Biochemist: The target is a C-type lysozyme inhibitor domain-containing protein from Betaproteobacteria: MKKTVLSLLAFALAACASVPEGMQKETPMNRVHYRCASGEQIEVRYFPLQGVAVLVREGRTLELQQQVSASGFWYSNGPTSLRGKGQQLTLEIGRMVPIQCEASDD

The starting nanobody, numbered sequentially, is: EVQLVESGGGLVQAGESLRLSCAASGSIASMTMVGWYRQPPGKQREGVAAIDSDGSTGYAESVKGRFAISKANAKNTVYLQMNSLRPEDTAVYYCKVWKGSESYWGQGTQVTVSS

Computed backbone of the complex, before any changes:
């Protein structure tokens, strides 16, 4: 019986855990759960020192970069944007009707 | 509403140290993240250091190895130890705390580092 298969799995796991070297040591994070008007629940992980937000939706993650905003916050990668202030969040995906969300207590 | 009061700023010589304190009216243990920002003269406010509820810390590159953030939950206080201060560290320093999606700022304390 061959044990060569285990070597390939270890290599794949290392790739999945990869983050930029400077961010791994400096990863203070603020996690917020939201309930959206659609009935959907989403999670956003904010990394304020890195200017990044990670949208966790439907089991997938999407990195968004902080944008200049006069009021509240704005994160975007172009097609997807998170805008908000206080407990309110608007999720915009492409040309879809914006989704209104509110922070939920956990 | 959480109120934050910074203290410990002042005028110091390059190479000296200062410790900033931020006293919170609410429980620091309930905050999801606490941190320090600064606004140098004529520049935008920038992040300096943060610590989250899991104890993870992060720093701006310009202060790594010189500044250390900590908190004392029993005292409802956040600290910023600033060592080997440089003229470029001159700024108004602000404490910030996050409670979920809400965040609160202090009024700021001036730090001036002369050469």

How does it sit?

Structural biologist: The structures and changes in binding are all predictions, not measurements. The binder's Met33, Ala50, Asp52 and Trp98 cover the target's Pro28–Asn30 stretch and helical Pro48 and Leu49. CDR3 also reaches the target loop carrying Gly86 and Gln87.

Biochemist: Binder glycine 100 to proline, in CDR3, where the backbone hydrogen-bonds to target Asn30: gain, loss or neutral?

Structural biologist: A large predicted loss, with no reliable pose. Proline lacks an amide hydrogen and restricts the backbone, which may disrupt that bond.

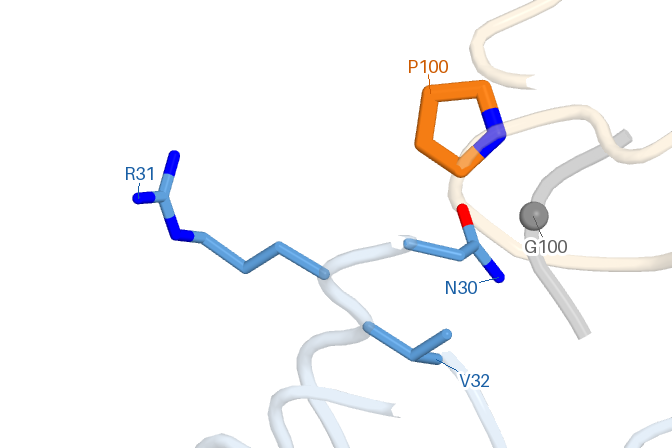
Glycine 100 to proline beside target Asn30 and Val32, with the old side chain gray, the new orange and target residues blue. The close-ups each come from a single predicted structure, whose polar contacts are dashed; a bond that most other predictions lack is treated as absent in the text.

Biochemist: CDR2's Ser56 grazes target Thr27 and Pro28. What is expected of serine 56 to proline?

Structural biologist: Weaker binding is predicted. Proline only brushes target Lys25 through Pro28, perhaps stiffening the loop for little return.

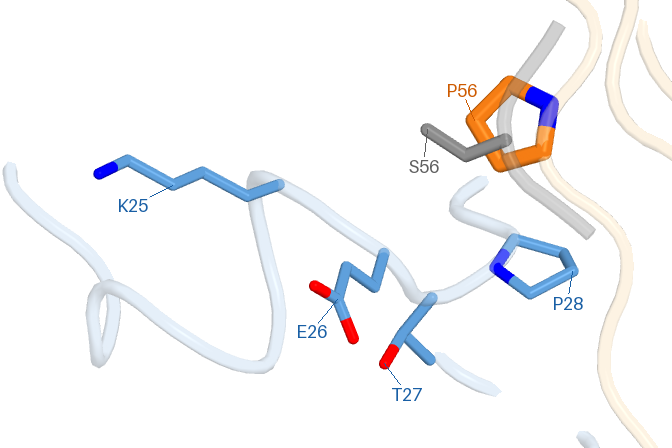
Serine 56 to proline beside target Lys25 through Pro28.

Biochemist: Take threonine 32 to alanine, aspartate 52 to tyrosine and serine 101 to threonine. The originals hydrogen-bond to target Asn30, Met29 and Gly86, respectively. Should I expect a boost?

Structural biologist: No, expect a steep decline, with no convincing pose. Those bonds may suffer, but no single edit can be blamed.

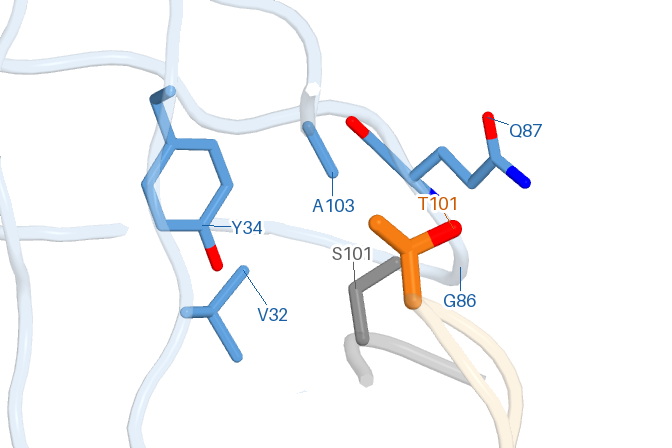
Serine 101 to threonine, overlaid on the earlier pose near target Gly86 and Gln87.

Biochemist: How would you label alanine 50 to lysine, aspartate 52 to lysine and glycine 58 to arginine? The first two sit against target Pro28; Gly58 skims it.

Structural biologist: A heavy predicted loss, and the pose is uncertain. Long, positive side chains may suit the nonpolar patch at target Pro28 and Leu49 poorly.

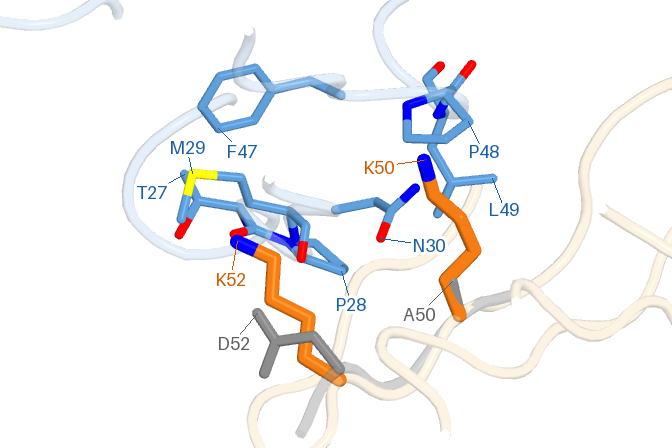
Alanine 50 to lysine and aspartate 52 to lysine, overlaid on the earlier pose near target Pro28 and Leu49.

Biochemist: What is the forecast for glycine 100 to tyrosine, at the backbone bond to target Asn30?

Structural biologist: Much stronger binding is predicted, making this the best design so far. Tyrosine keeps that bond and packs against target Asp105, though binder Ser101 loses its bond to target Gly86. The ring likely covers surface that glycine leaves bare.

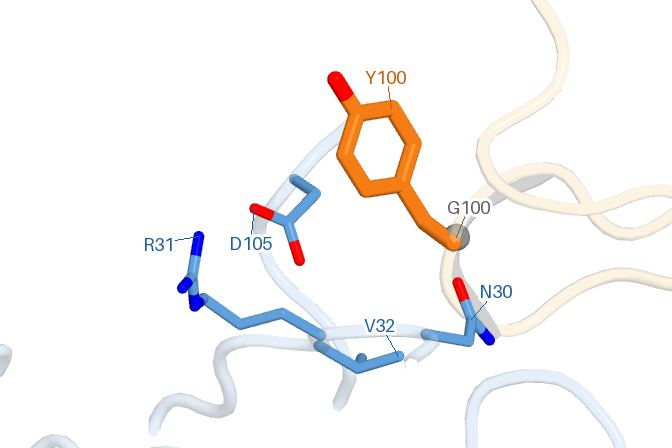
Glycine 100 to tyrosine near target Asn30 and Asp105.

Biochemist: With that ring against target Asp105, should tyrosine 100 to aspartate help?

Structural biologist: No, a sharp drop is predicted, without a dependable pose. Aspartate gives up the ring and may repel Asp105.

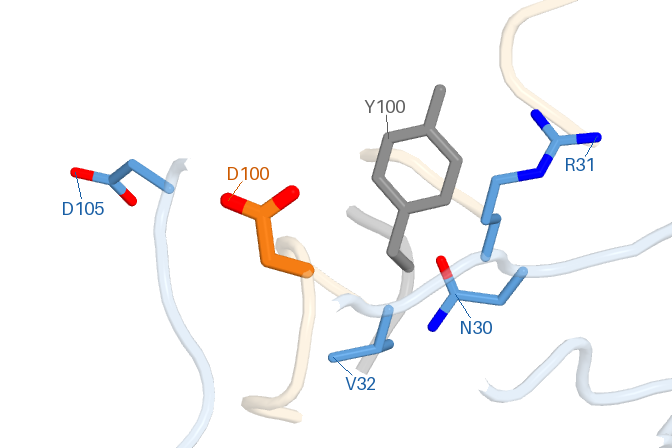
Tyrosine 100 to aspartate near target Asn30 and Asp105.

Biochemist: Binder Ser101 now lightly touches target Val32, Gly86, Gln87 and Ala103. Is serine 101 to aspartate a gain, a loss or neutral?

Structural biologist: A large computed loss, with no trustworthy pose. Partly burying a charge there may be costly.

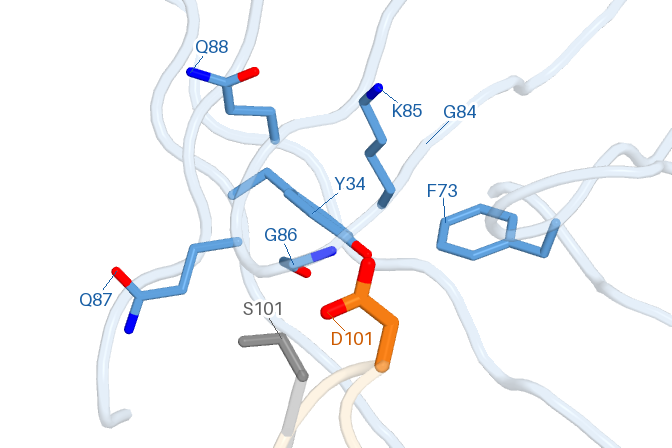
Serine 101 to aspartate near target Tyr34, Gly86 and Gln87.

Biochemist: Binder Asp52 rests on target Pro28 and hydrogen-bonds to Met29's backbone. What do you expect from aspartate 52 to asparagine?

Structural biologist: Far weaker binding is expected, and no pose is convincing. The shapes are similar, so the charge or an accepting oxygen may matter.

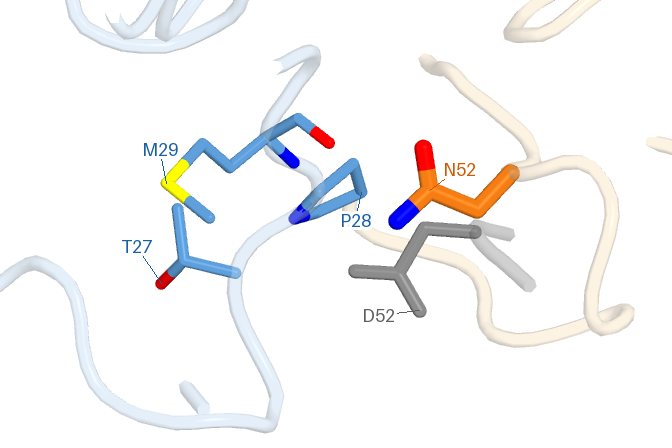
Aspartate 52 to asparagine beside target Pro28 and Met29.

Biochemist: Consider methionine 33 to tryptophan, threonine 57 to glutamate and tyrosine 100 to glycine. Met33 in CDR1 covers target Pro28 through Asn30 and Pro48, Thr57 grazes Glu26 and Pro28, and Tyr100 meets Asn30 and Asp105. Is a boost likely?

Structural biologist: No, expect a big decline. Tryptophan adds target Leu49 and glutamate makes only glancing contact. The pose shifts, and target Gln87 loses a hydrogen bond from binder Glu102. Removing the tyrosine ring could explain much of the decline.

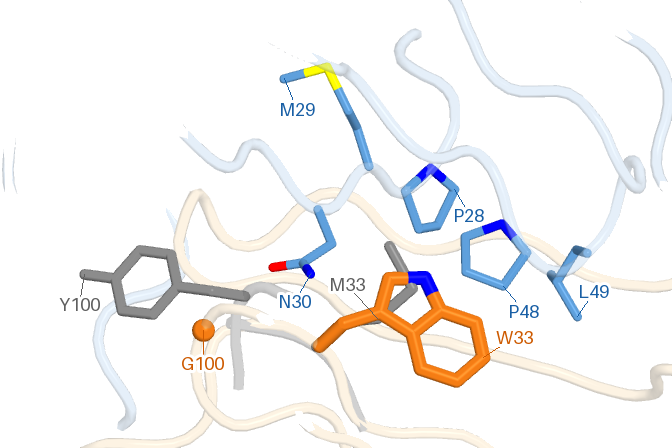
Methionine 33 to tryptophan and tyrosine 100 to glycine near target Pro28, Asn30 and Pro48, with the old binder overlaid on the new pose.

Biochemist: Your label for methionine 33 to lysine, serine 56 to glutamine and tyrosine 100 to isoleucine? Met33 and Tyr100 both contact target Asn30, while Ser56 skims Glu26 through Pro28.

Structural biologist: A severe predicted loss, with the pose unresolved. Charge between the target's prolines and removal of the ring are both plausible causes.

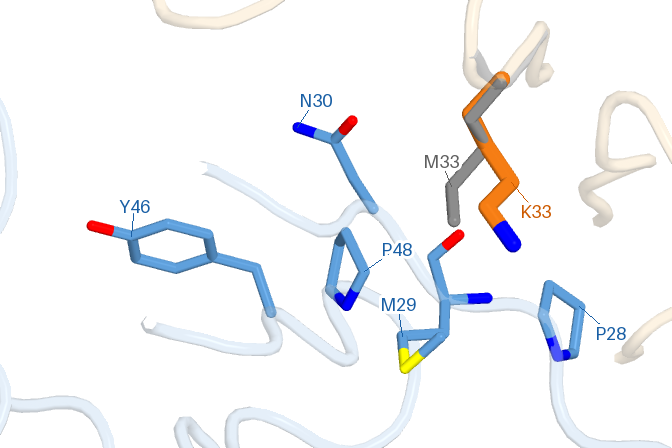
Methionine 33 to lysine, overlaid on the earlier pose near target Pro28 and Pro48.

Biochemist: What about methionine 33 to leucine, again with threonine 57 to glutamate and tyrosine 100 to glycine, giving up the same side chains around target Pro28 and Asn30?

Structural biologist: The predicted outcome is much weaker binding. Leucine keeps target Asn30 and Pro48 but loses Pro28 and Met29, and glycine misses Asp105. Extra packing by binder Ser101 apparently cannot compensate.

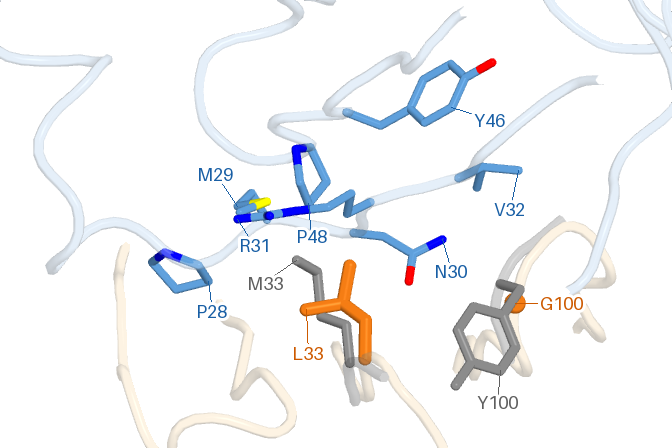
Methionine 33 to leucine and tyrosine 100 to glycine near target Pro28, Asn30 and Pro48.

Biochemist: Should I expect a boost from threonine 32 to alanine, tyrosine 100 to histidine and serine 101 to arginine? The first two hydrogen-bond to target Asn30; Ser101 brushes Gly86 and Gln87.

Structural biologist: No, a major decline is predicted, with no settled pose. Alanine removes a bonding hydroxyl and arginine may crowd the site, but their effects cannot be separated from histidine's.

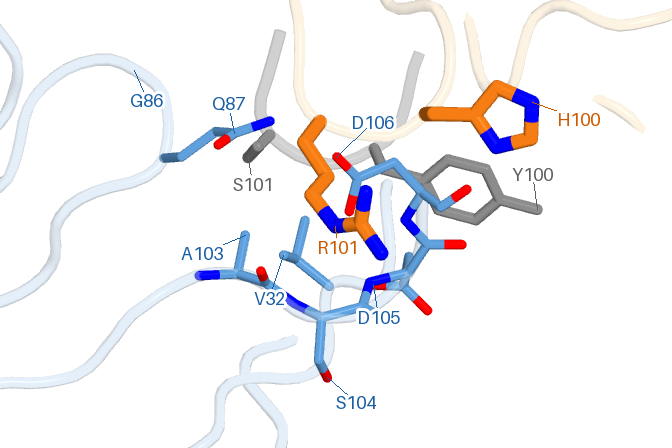
Serine 101 to arginine and tyrosine 100 to histidine, overlaid on the earlier pose near target Val32, Gln87 and Asp105.

Biochemist: Binder Ala50 nestles against target Pro28 and Leu49. How do you classify alanine 50 to leucine?

Structural biologist: A predicted gain, and now the best design so far. Leucine keeps both contacts and reaches target Pro48, probably filling the nonpolar patch better.

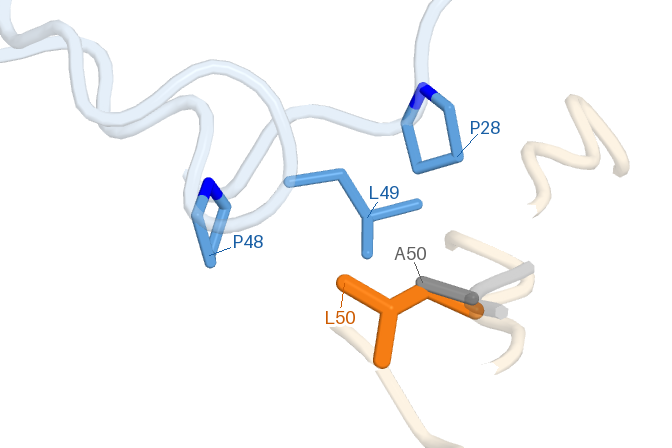
Alanine 50 to leucine among target Pro28, Pro48 and Leu49.

Biochemist: CDR3's Ser103 has no lasting target contact. What is expected of serine 103 to phenylalanine?

Structural biologist: Diminished binding is predicted. Phenylalanine finds no steady partner either, so contacts don't explain the drop.

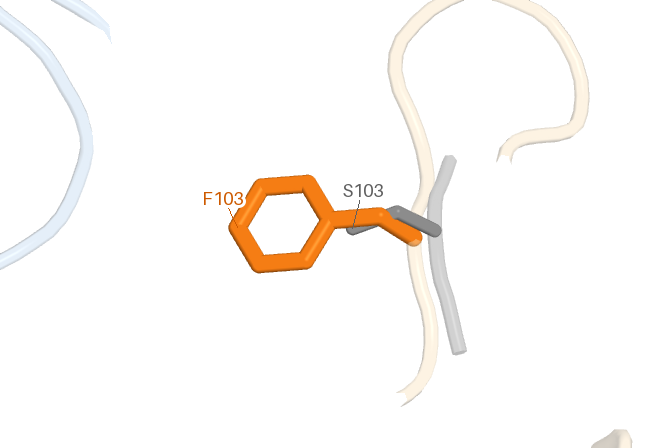
Serine 103 to phenylalanine, with no target residue near enough to draw.

Biochemist: Binder Thr57 only grazes target Glu26 and Pro28. Is threonine 57 to arginine expected to strengthen binding?

Structural biologist: No, expect essentially no change, so threonine stays. A backbone-to-backbone hydrogen bond forms with target Lys25, apparently with little net benefit.

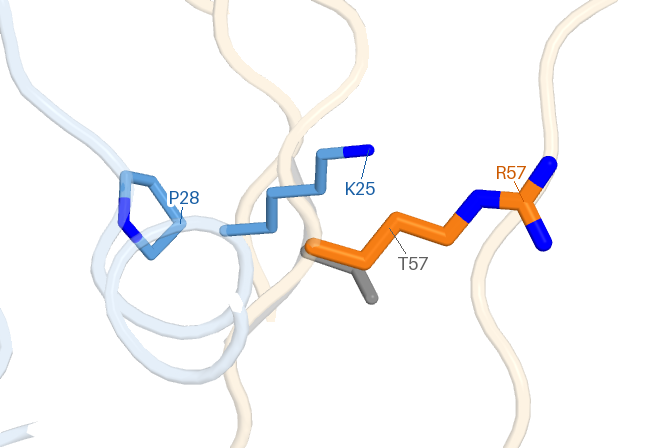
Threonine 57 to arginine near target Lys25 and Pro28.

Biochemist: And tyrosine 100 to phenylalanine, against target Asn30 and Asp105: gain, loss or neutral?

Structural biologist: About neutral in the predictions, and tyrosine is kept. Both contacts survive, suggesting the ring matters more than its hydroxyl.

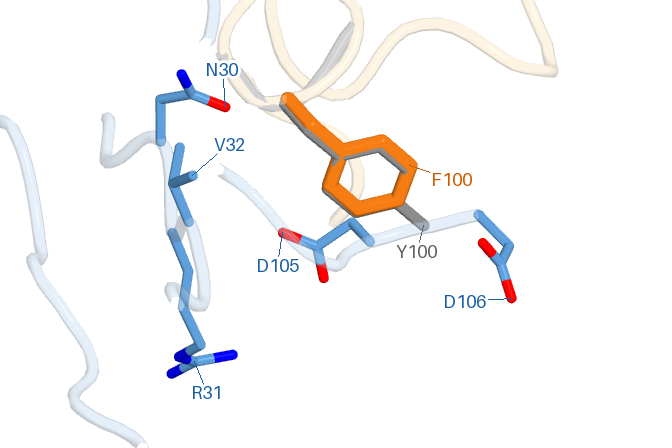
Tyrosine 100 to phenylalanine near target Asn30 and Asp105.

Biochemist: What is the outlook for serine 56 to threonine, glutamate 102 to alanine and serine 103 to phenylalanine? Ser56 now hydrogen-bonds to target Glu26, Glu102 skims Gly86 and Gln87, and Ser103 has no steady partner.

Structural biologist: Improved binding is predicted, so this becomes the best design so far. Thr56 packs along target Glu26 through Pro28, Ala102 bonds backbone to backbone with Gly86, and Phe103 lies on Gly72 and Phe73.

Elsewhere, binder Lys99 and Ser101 gain hydrogen bonds to target Gln87 and Tyr34, respectively. Binder Tyr100 picks up target Val32, while binder Trp98 leaves target Asn30. Phenylalanine alone was unfavorable, so its fit seems to depend on the accompanying edits.

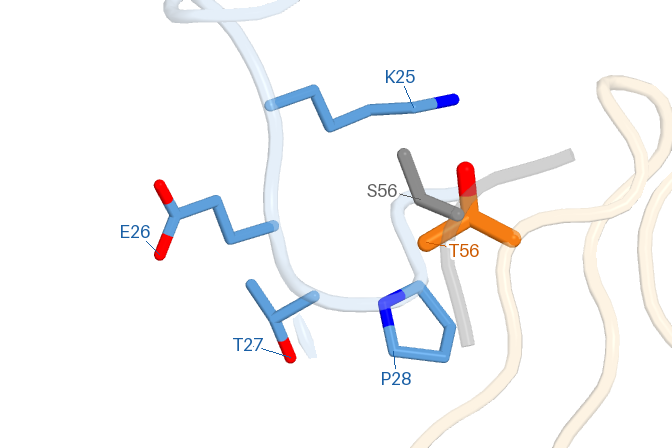
Serine 56 to threonine beside target Glu26, Thr27 and Pro28.

Biochemist: With binder Ala102 against target Gly86 and Gln87, should alanine 102 to serine give a boost?

Structural biologist: No, expect a decline. Serine only brushes Gln87, the Gly86 bond disappears, and the contacts just gained by binder Lys99, Tyr100 and Ser101 go too. Alanine's methyl may help seat the whole loop.

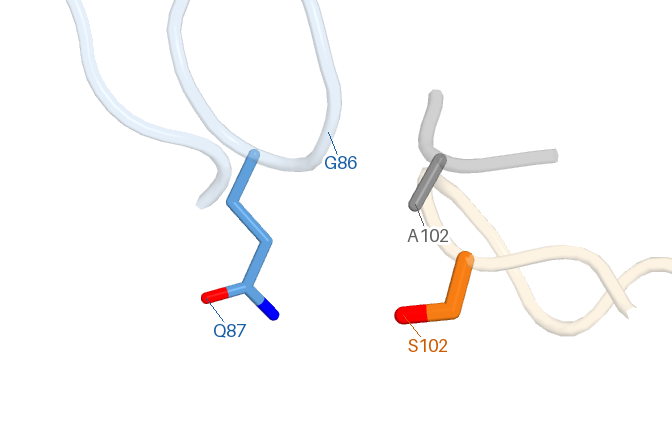
Alanine 102 to serine beside target Gly86 and Gln87.

Biochemist: Which design is best overall?

Structural biologist: The one carrying Leu50, Thr56, Tyr100, Ala102 and Phe103. It has a confidently modelled interface and is predicted to bind far better than the start: EVQLVESGGGLVQAGESLRLSCAASGSIASMTMVGWYRQPPGKQREGVALIDSDGTTGYAESVKGRFAISKANAKNTVYLQMNSLRPEDTAVYYCKVWKYSAFYWGQGTQVTVSS

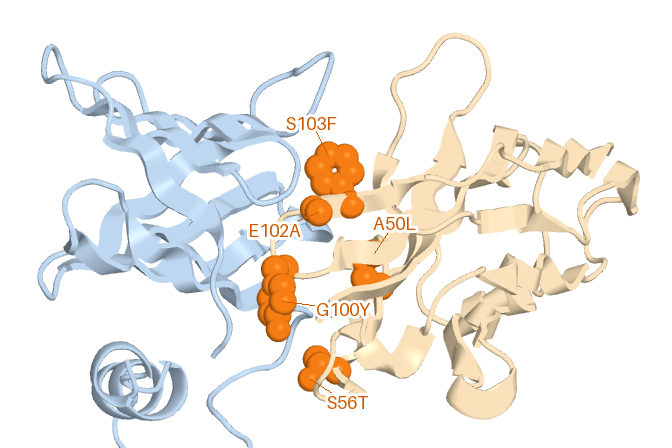
The final complex, target pale blue and binder pale orange, with side chains that differ from the start as orange spheres.

Biochemist: What does this target want from a binder?

Structural biologist: The predictions favor nonpolar cover for target Pro28, Pro48 and Leu49, supplied by binder Met33, Leu50 and Trp98. They favor aspartate at binder 52, which bonds to target Met29 and, in the final model, joins binder Asp54 in salt bridges to target Lys25. Binder Thr32 holds target Asn30, although it and Met33 are never changed alone.

In CDR3, they favor tyrosine or phenylalanine at 100, its backbone bonded to target Asn30, followed by serine and alanine fitting against the target's Gly86–Gln87 loop. Phenylalanine at 103 is favored only alongside Thr56 and Ala102.

They argue against proline at binder 56 or 100, aspartate at 100 or 101, asparagine at 52, serine at 102 and, less certainly, positive charges in the nonpolar patch.